User: The target is a bacterial Roadblock/LAMTOR2 domain-containing protein: MNRLLEKLNEIPGVLGSMVMTDDGIPVASRLSEEIDEECVAAFSSTARLAVNRTAMHCSGEEPEEVILEAEGGNLLLINLDGATLAVMTHAGLELNTGLLEIRSLARRLSGILEIRIS

The starting nanobody, numbered sequentially, is: QVQLVESGGGLAQAGGSLRLSCAASGRTSSILAVAWFRQPPGKEREFVAAGERDLSTPYYADSVKGRFTISRDNAKNTVYLQMNSLKPEDTAVYYCAAIAPRSGSITRLRLYWGQGTQVTVSS

Computed backbone of the complex, before any changes:
Amino acid sequence: MNRLLEKLNEIPGVLGSMVMTDDGIPVASRLSEEIDEECVAAFSSTARLAVNRTAMHCSGEEPEEVILEAEGGNLLLINLDGATLAVMTHAGLELNTGLLEIRSLARRLSGILEIRIS
Amino acid sequence: QVQLVESGGGLAQAGGSLRLSCAASGRTSSILAVAWFRQPPGKEREFVAAGERDLSTPYYADSVKGRFTISRDNAKNTVYLQMNSLKPEDTAVYYCAAIAPRSGSITRLRLYWGQGTQVTVSS
């Protein structure tokens, strides 16, 4: 798991990454020491809950990806079916080339988590 | 699209209480989640409290848990932070934040910040 997070952080423009439970409990992270893990987990889990509540009323399905845009950067939240991957990126990053690689790594993380829970 | 204005900051003594308000205007019906952050002198902005719009399951930083409470007015355009048992280390600029859809898509969200309100806790 940590090796995959390190690969995520090698993608140009990625500032850090974290896997957490859907309740916001960190499972693994690769964040700089100045980034508060509790803060990322709280903000990510709150945003996911709010979005999922709205989506279930409208479409009946959880979104696979949610992007939170801020002036200083982006927070990408990816559904791992029982967990959430949070990826922090630069605001000026070209996400087109990085998104496919991020999705590929997220798929591998989801596979690891499924083995763990079975 | 969403504007946030904090108020209620000021000077308090250790052990005292303050109540911060965050008034939202603009497209307030689109707000999905709200939060309070703070920036102590010479430090980075840090998380304090958050919750989805109805605040049914709020979340708190360990440093404030049991002392601070996030809540909202029944009018639903104002979010509060009740700060009890204040300590000098609670001295900071407190910021209100909100998450809302940028363009009507619930998977494309924008983070909005207020301008902040100063809280100073003296010993």
């Amino acid at each position: 798991m940590n090796r995959l997070l390190e690969k995520l952080n090698e993608i140009p423009g990625v500032l850090g990454s974290m896997v957490m439970t859907d309740d916001g409990i960190p499972v693994a992270s690769r964040l700089s020491e100045e980034i508060d893990e509790e803060c990322v987990a709280a903000f990510s889990s709150t945003a996911r809950l709010a979005v999922n509540r709205t989506a279930m009323h409208c479409s009946g399905e959880e979104p696979e990806e949610v992007i939170l845009e801020a002036e200083g950067g982006n927070l990408l939240l990816i559904n791992l079916d029982g967990a959430t991957l949070a990826v922090m990126t630069h605001a000026g990053l070209e996400l087109n080339t990085g998104l496919l690689e991020i999705r590929s790594l997220a798929r591998r993380l989801s596979g690891i988590l499924e083995i763990r829970i079975s | 699209q969403v504007q946030l204005v904090e108020s209620g900051g000021g000077l308090a003594q250790a052990g005292g209480s303050l109540r911060l308000s965050c008034a939202a205007s603009g497209r307030t019906s689109s707000i999905l989640a709200v939060a309070w952050f703070r920036q102590p002198p010479g430090k980075e902005r840090e998380f304090v409290a958050a919750g989805e719009r109805d605040l049914s399951t709020p979340y708190y930083a360990d440093s404030v848990k049991g002392r601070f409470t996030i809540s909202r007015d029944n009018a639903k355009n104002t979010v509060y932070l009740q700060m009890n048992s204040l300590k000098p280390e609670d001295t900071a600029v407190y910021y209100c934040a909100a998450i809302a859809p940028r363009s009507g898509s619930i998977t494309r969200l924008r983070l909005y910040w207020g301008q902040g309100t100063q809280v100073t806790v003296s010993s």

All structures and outcomes here are computational predictions, judged at the binding interface rather than measured.

In the binder, CDR2's D54 forms a salt bridge with target R53, and CDR3's R110 rests against target E69. Is D54G+R110Y a predicted gain or loss for binding?

Expert: Seemingly a gain, and this variant becomes the parent. G54 has no lasting target contact, while Y110 still lies against E69. Binder Y59 picks up target S45, and binder R102 loses its salt bridge to E69. Neither salt bridge looks essential, but the contacts don't explain the gain.

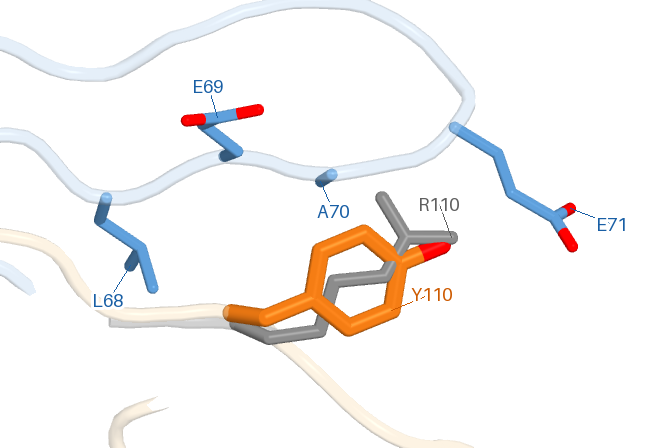
R110Y near target E69 and A70, with the old side chain gray, the new one orange and target residues blue. Dashes in these pictures mark polar contacts in a single prediction; the description keeps to bonds found in a majority of the models.

User: Binder A50, in CDR2, touches target T46. Does A50I favor or disfavor binding?

Expert: It is predicted to favor binding, and joins the parent. I50 reaches target A42 and F43 as well as T46, and binder F47 now meets F43 too. The larger, branched side chain probably fills space against this mostly nonpolar helix face.

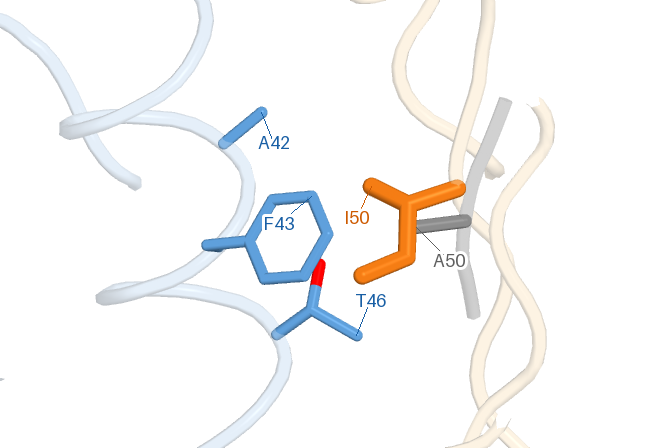
A50I with target A42, F43 and T46.

User: CDR3's I106 sits against target V51, T54 and A55. Would changing it while undoing the last substitution, as I50A+I106L, improve on the parent?

Expert: No, a predicted setback. L106 keeps the same partners, but binder A50 only grazes T46. Losing the isoleucine's packing at 50 is the likelier cause, though I106L isn't tested alone.

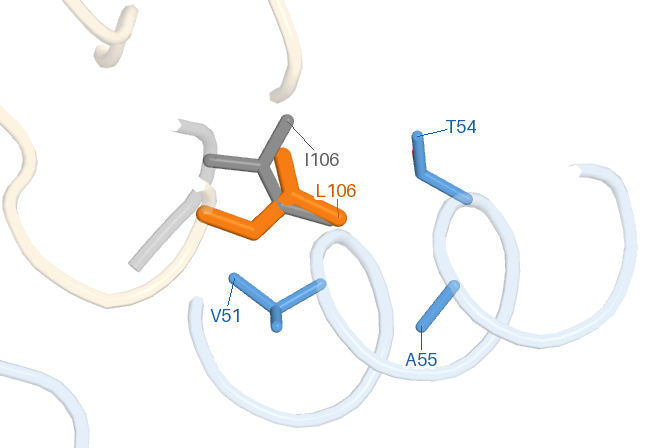
I106L with target V51, T54 and A55.

User: In CDR3, T107 touches target P63 and pairs its backbone with I67. Binder L111 contacts target F43 and A70, with a backbone hydrogen bond to E69. Which way would T107D+L111S move binding?

Expert: Sharply downward in the prediction. The variant has no reliable docked position, so its contacts can't be read. Adding a charge and removing a hydrophobic side chain may both unsettle CDR3's pairing with the target strand.

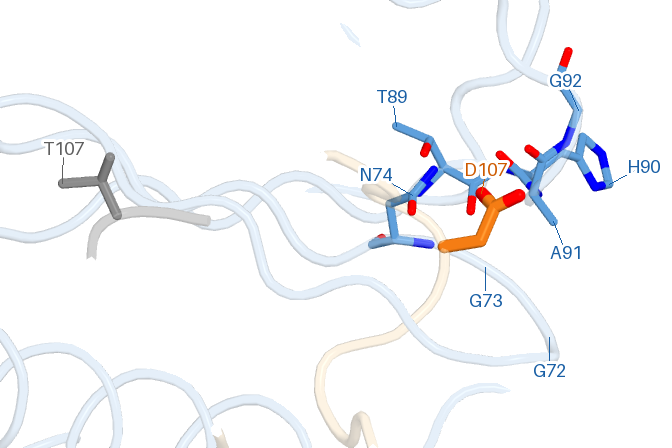
T107D with the variant overlaid on the parent's pose, near target G72 to N74 and T89 to G92.

User: Binder Y110 lies against target E69. With Y110W, is binding tightened or loosened?

Expert: Seemingly neither in the model, so the parent stays. W110 adds contact with target A70, while binder L111 loses target F43. The bigger ring may simply trade one contact for another.

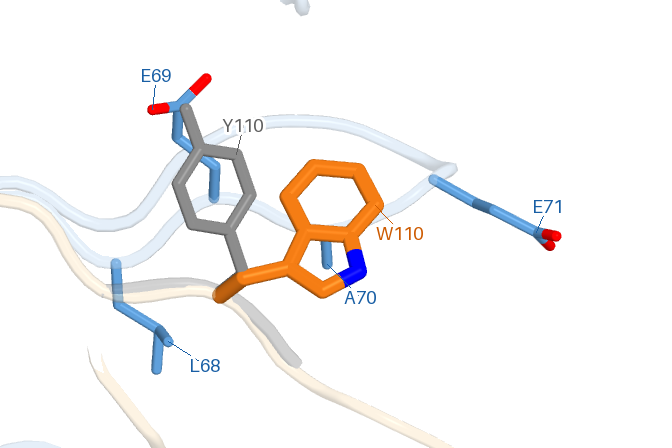
Y110W beside target L68 to E71.

User: True or false: Y110R+L111A, changing the binder residues that touch target E69, F43 and A70, would cost some binding.

Expert: True, predicted binding drops. Binder R110 and R102 both form salt bridges with E69. A111 keeps its backbone bond but no longer reaches F43 or A70, suggesting that charge pairs don't make up for the leucine's packing.

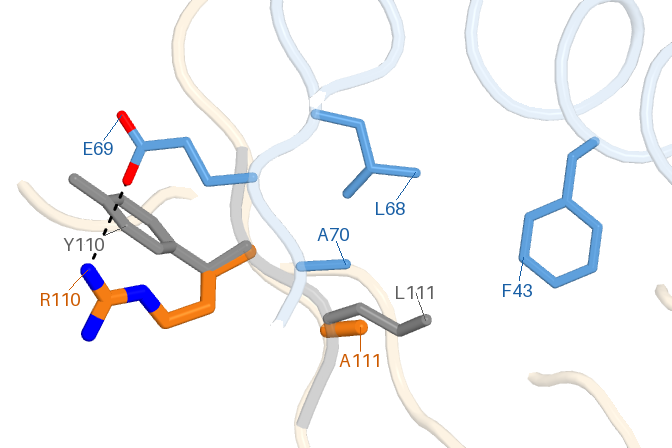
Y110R+L111A with target F43, L68, E69 and A70.

User: CDR2's S56 brushes target L49 and R53. CDR3's L109 nestles against target V66 and L68, with backbone bonds to I67 and E69. Is S56D+L109H a gain or a loss?

Expert: A large predicted loss. D56 forms a salt bridge with R53, and H109 keeps the backbone bonds while exchanging V66 for target V51. A polar ring may suit this greasy site poorly, though either substitution could be responsible.

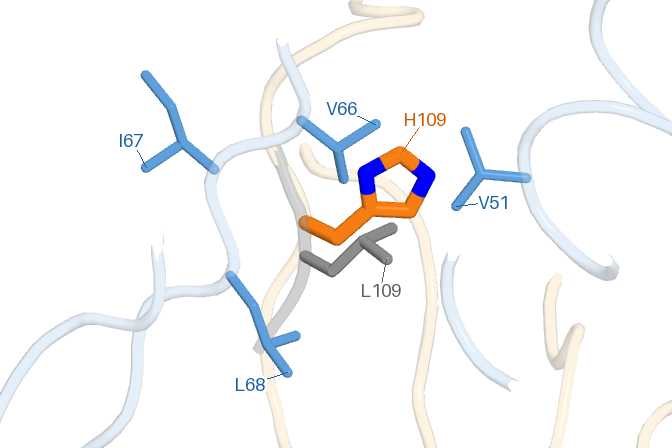
L109H with target V51, V66, I67 and L68.

User: In CDR2, G51 just grazes target T46, and L55 target R53. Does G51L+L55I favor or disfavor binding?

Expert: It strongly disfavors predicted binding. L51 finds no stable contact, I55 still only grazes R53, and binder I50 loses target A42. These small changes hardly explain the drop; perhaps the loop needs glycine's small size or flexibility.

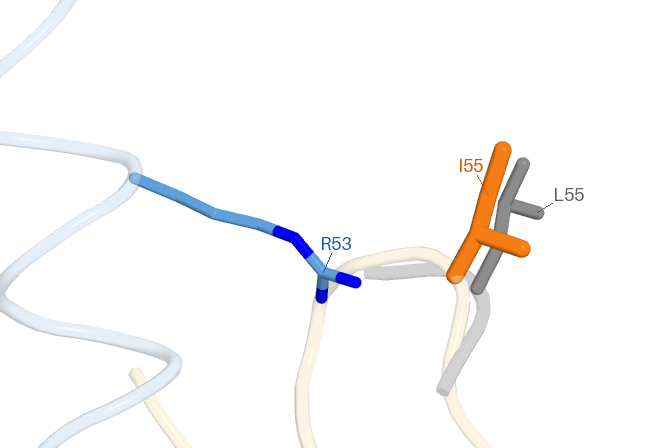
L55I beside target R53.

User: CDR2's E52 touches target T46 and L49 and forms a salt bridge with R53, while binder L109 contacts target V66 and L68. Would E52D+L109N improve on the parent?

Expert: No, a major predicted setback. The shorter D52 loses the salt bridge, and N109 retains only its backbone bonds. Lost reach and lost hydrophobic packing could both contribute.

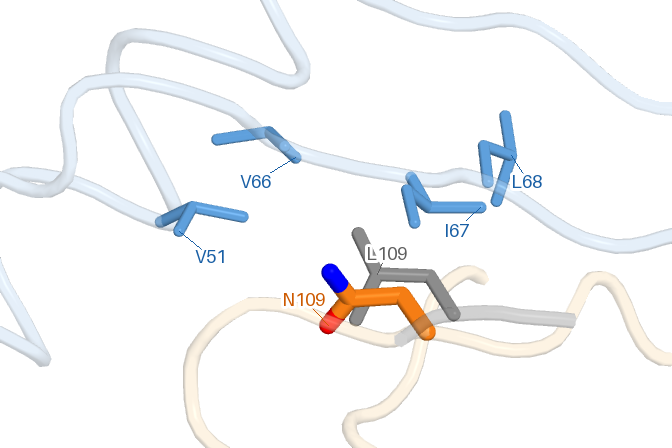
L109N with target V51, V66, I67 and L68.

User: Where would Y110R alone, replacing the ring against target E69, move binding?

Expert: Predicted binding stays put, as does the parent. R110 only skims target L68 and E69, while binder R102 regains its salt bridge. This points to L111A as the problem in Y110R+L111A, and hints that D54G mattered in the first variant.

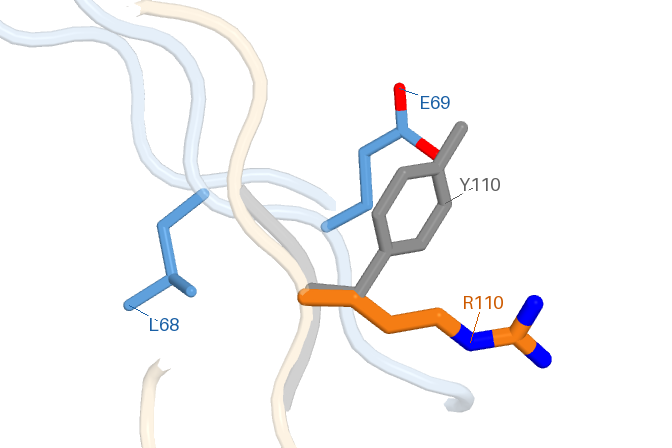
Y110R beside target L68 and E69.

User: CDR3's I99 rests on target F43 and L68. Does I99L tighten or loosen binding?

Expert: Neither, by the look of the model, and it isn't kept. L99 holds L68 and exchanges F43 for target A47. A similarly sized hydrophobic residue apparently serves equally well.

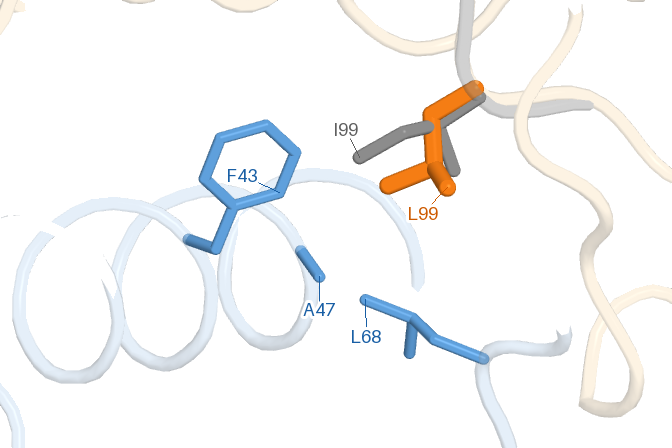
I99L with target F43, A47 and L68.

User: True or false: L109M, replacing the leucine against target V66 and L68, would cost some binding.

Expert: True, the model shows a loss. M109 keeps the backbone bonds and L68 but loses V66. As this substitution stands alone, it suggests that leucine's branched shape matters beyond being hydrophobic.

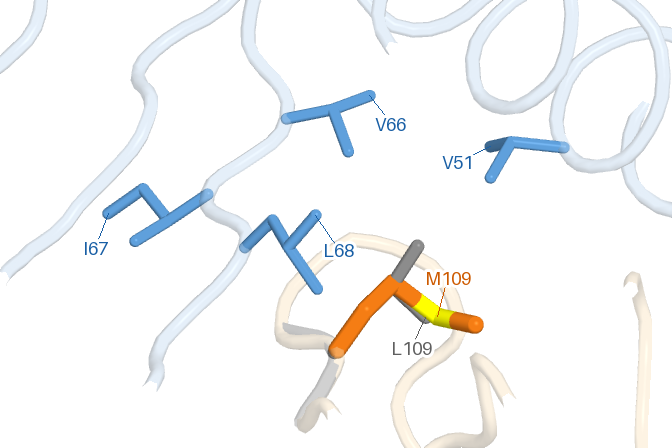
L109M with target V51, V66, I67 and L68.

User: Binder I106 touches the target helix at V51, T54 and A55, and L109 the strand at V66 and L68. Is I106L+L109G a gain or a loss?

Expert: A large predicted loss, with no dependable pose. L106 kept its contacts in an earlier variant, so suspicion falls on glycine, which removes the side chain and makes the pairing backbone more flexible.

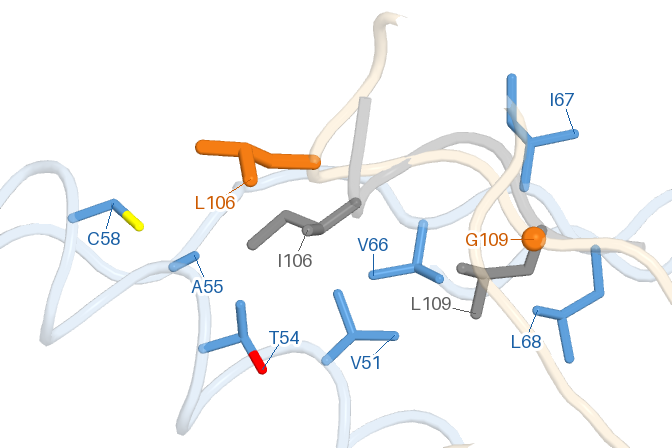
I106L+L109G with target V51, T54, A55, C58 and V66 to L68.

User: CDR2's Y59 touches target A42 and S45, hydrogen bonding to S45 and the D23 backbone. Does Y59F+L109W, which also replaces the leucine against V66 and L68, favor binding?

Expert: It heavily disfavors predicted binding. F59 keeps the packing but loses both hydrogen bonds. W109 adds target A47 and V51, yet binder I106 loses A55 and L111 loses F43. Tryptophan may crowd its neighbors, though its effect isn't isolated.

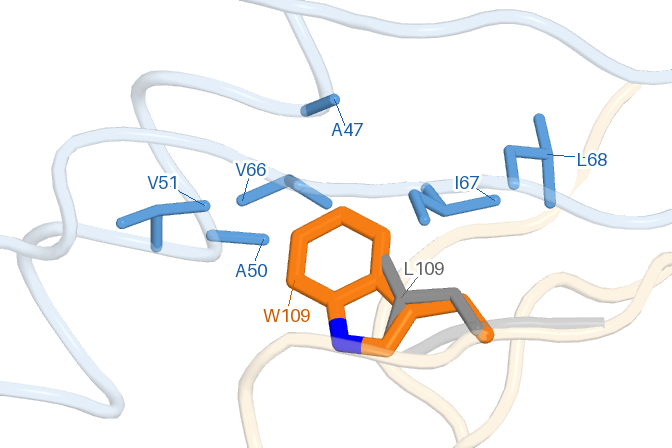
L109W with target A47, A50, V51 and V66 to L68.

User: CDR3's R102 has no persistent target contact, while binder Y59 has those two hydrogen bonds. Would Y59H+R102Y improve on the parent?

Expert: Yes, a predicted improvement, and it becomes the parent. Y102 lies against target E69 and hydrogen bonds to it, while H59 touches only A42. The new E69 contact plausibly helps, though credit can't be assigned. Y59's hydrogen bonds appear dispensable here.

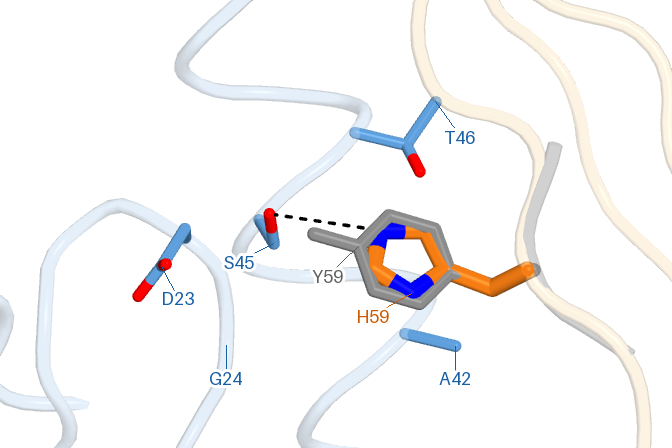
Y59H with target D23, G24, A42, S45 and T46.

User: Binder I106 now contacts target V51 and T54, and Y110 contacts target E69 and A70. Which way would I106D+Y110N move binding?

Expert: Downward, in the prediction. D106 scarcely reaches V51, N110 only skims L68 and E69, and binder L111 loses F43. Since position 110 has tolerated other changes, the charge beside nonpolar V51 is the stronger suspect.

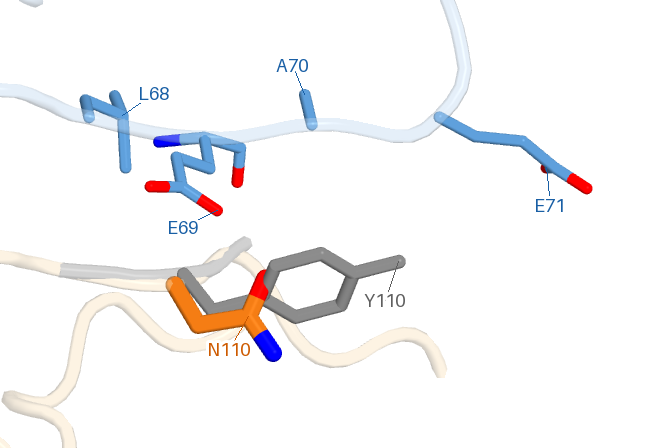
Y110N beside target L68 to E71.

User: CDR2's T57 grazes target L49, and binder I99 rests on target F43 and L68. Does T57I+I99P tighten or loosen binding?

Expert: It is much loosened, by the look of the model. I57 makes no lasting contact, P99 only brushes L68, and binder S56 loses a hydrogen bond to target R53. Proline may both remove packing and distort CDR3, though T57I could contribute.

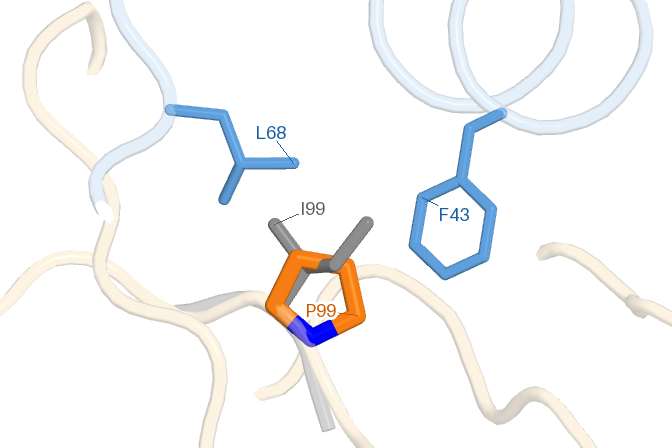
I99P with target F43 and L68.

User: Which design is best overall?

Expert: The one carrying A50I+D54G+Y59H+R102Y+R110Y, which has a confidently modelled interface and is predicted to bind far better than the start: QVQLVESGGGLAQAGGSLRLSCAASGRTSSILAVAWFRQPPGKEREFVAIGERGLSTPHYADSVKGRFTISRDNAKNTVYLQMNSLKPEDTAVYYCAAIAPYSGSITRLYLYWGQGTQVTVSS

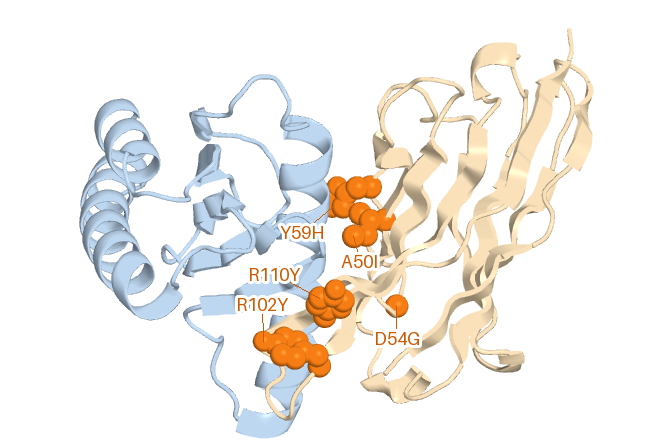
The final complex, with the target pale blue, the binder pale orange and side chains that differ from the start as orange spheres.

User: What does this target want from a binder?

Expert: The predictions favor a CDR3 whose backbone at 107, 109 and 111 pairs with target I67 and E69, backed by well-fitting hydrophobic side chains. That means leucine at 109 against V66 and L68, leucine at 111 against F43 and A70, isoleucine or leucine at 99, and a nonpolar residue at 106 against V51 and T54.

On the target helix, they favor isoleucine at binder 50, covering A42, F43 and T46 alongside framework F37 and F47. The best design also keeps binder E52 paired with target R53 and places Y102 against target E69. Position 110 accepts tyrosine, tryptophan or arginine.

They argue against replacing L109, even with methionine, or shrinking 50 or 111. From paired substitutions only, they also caution against proline at 99, bulk at 51 and aspartate at 106 or 107. Extra salt bridges do not appear to compensate for poorer hydrophobic fit.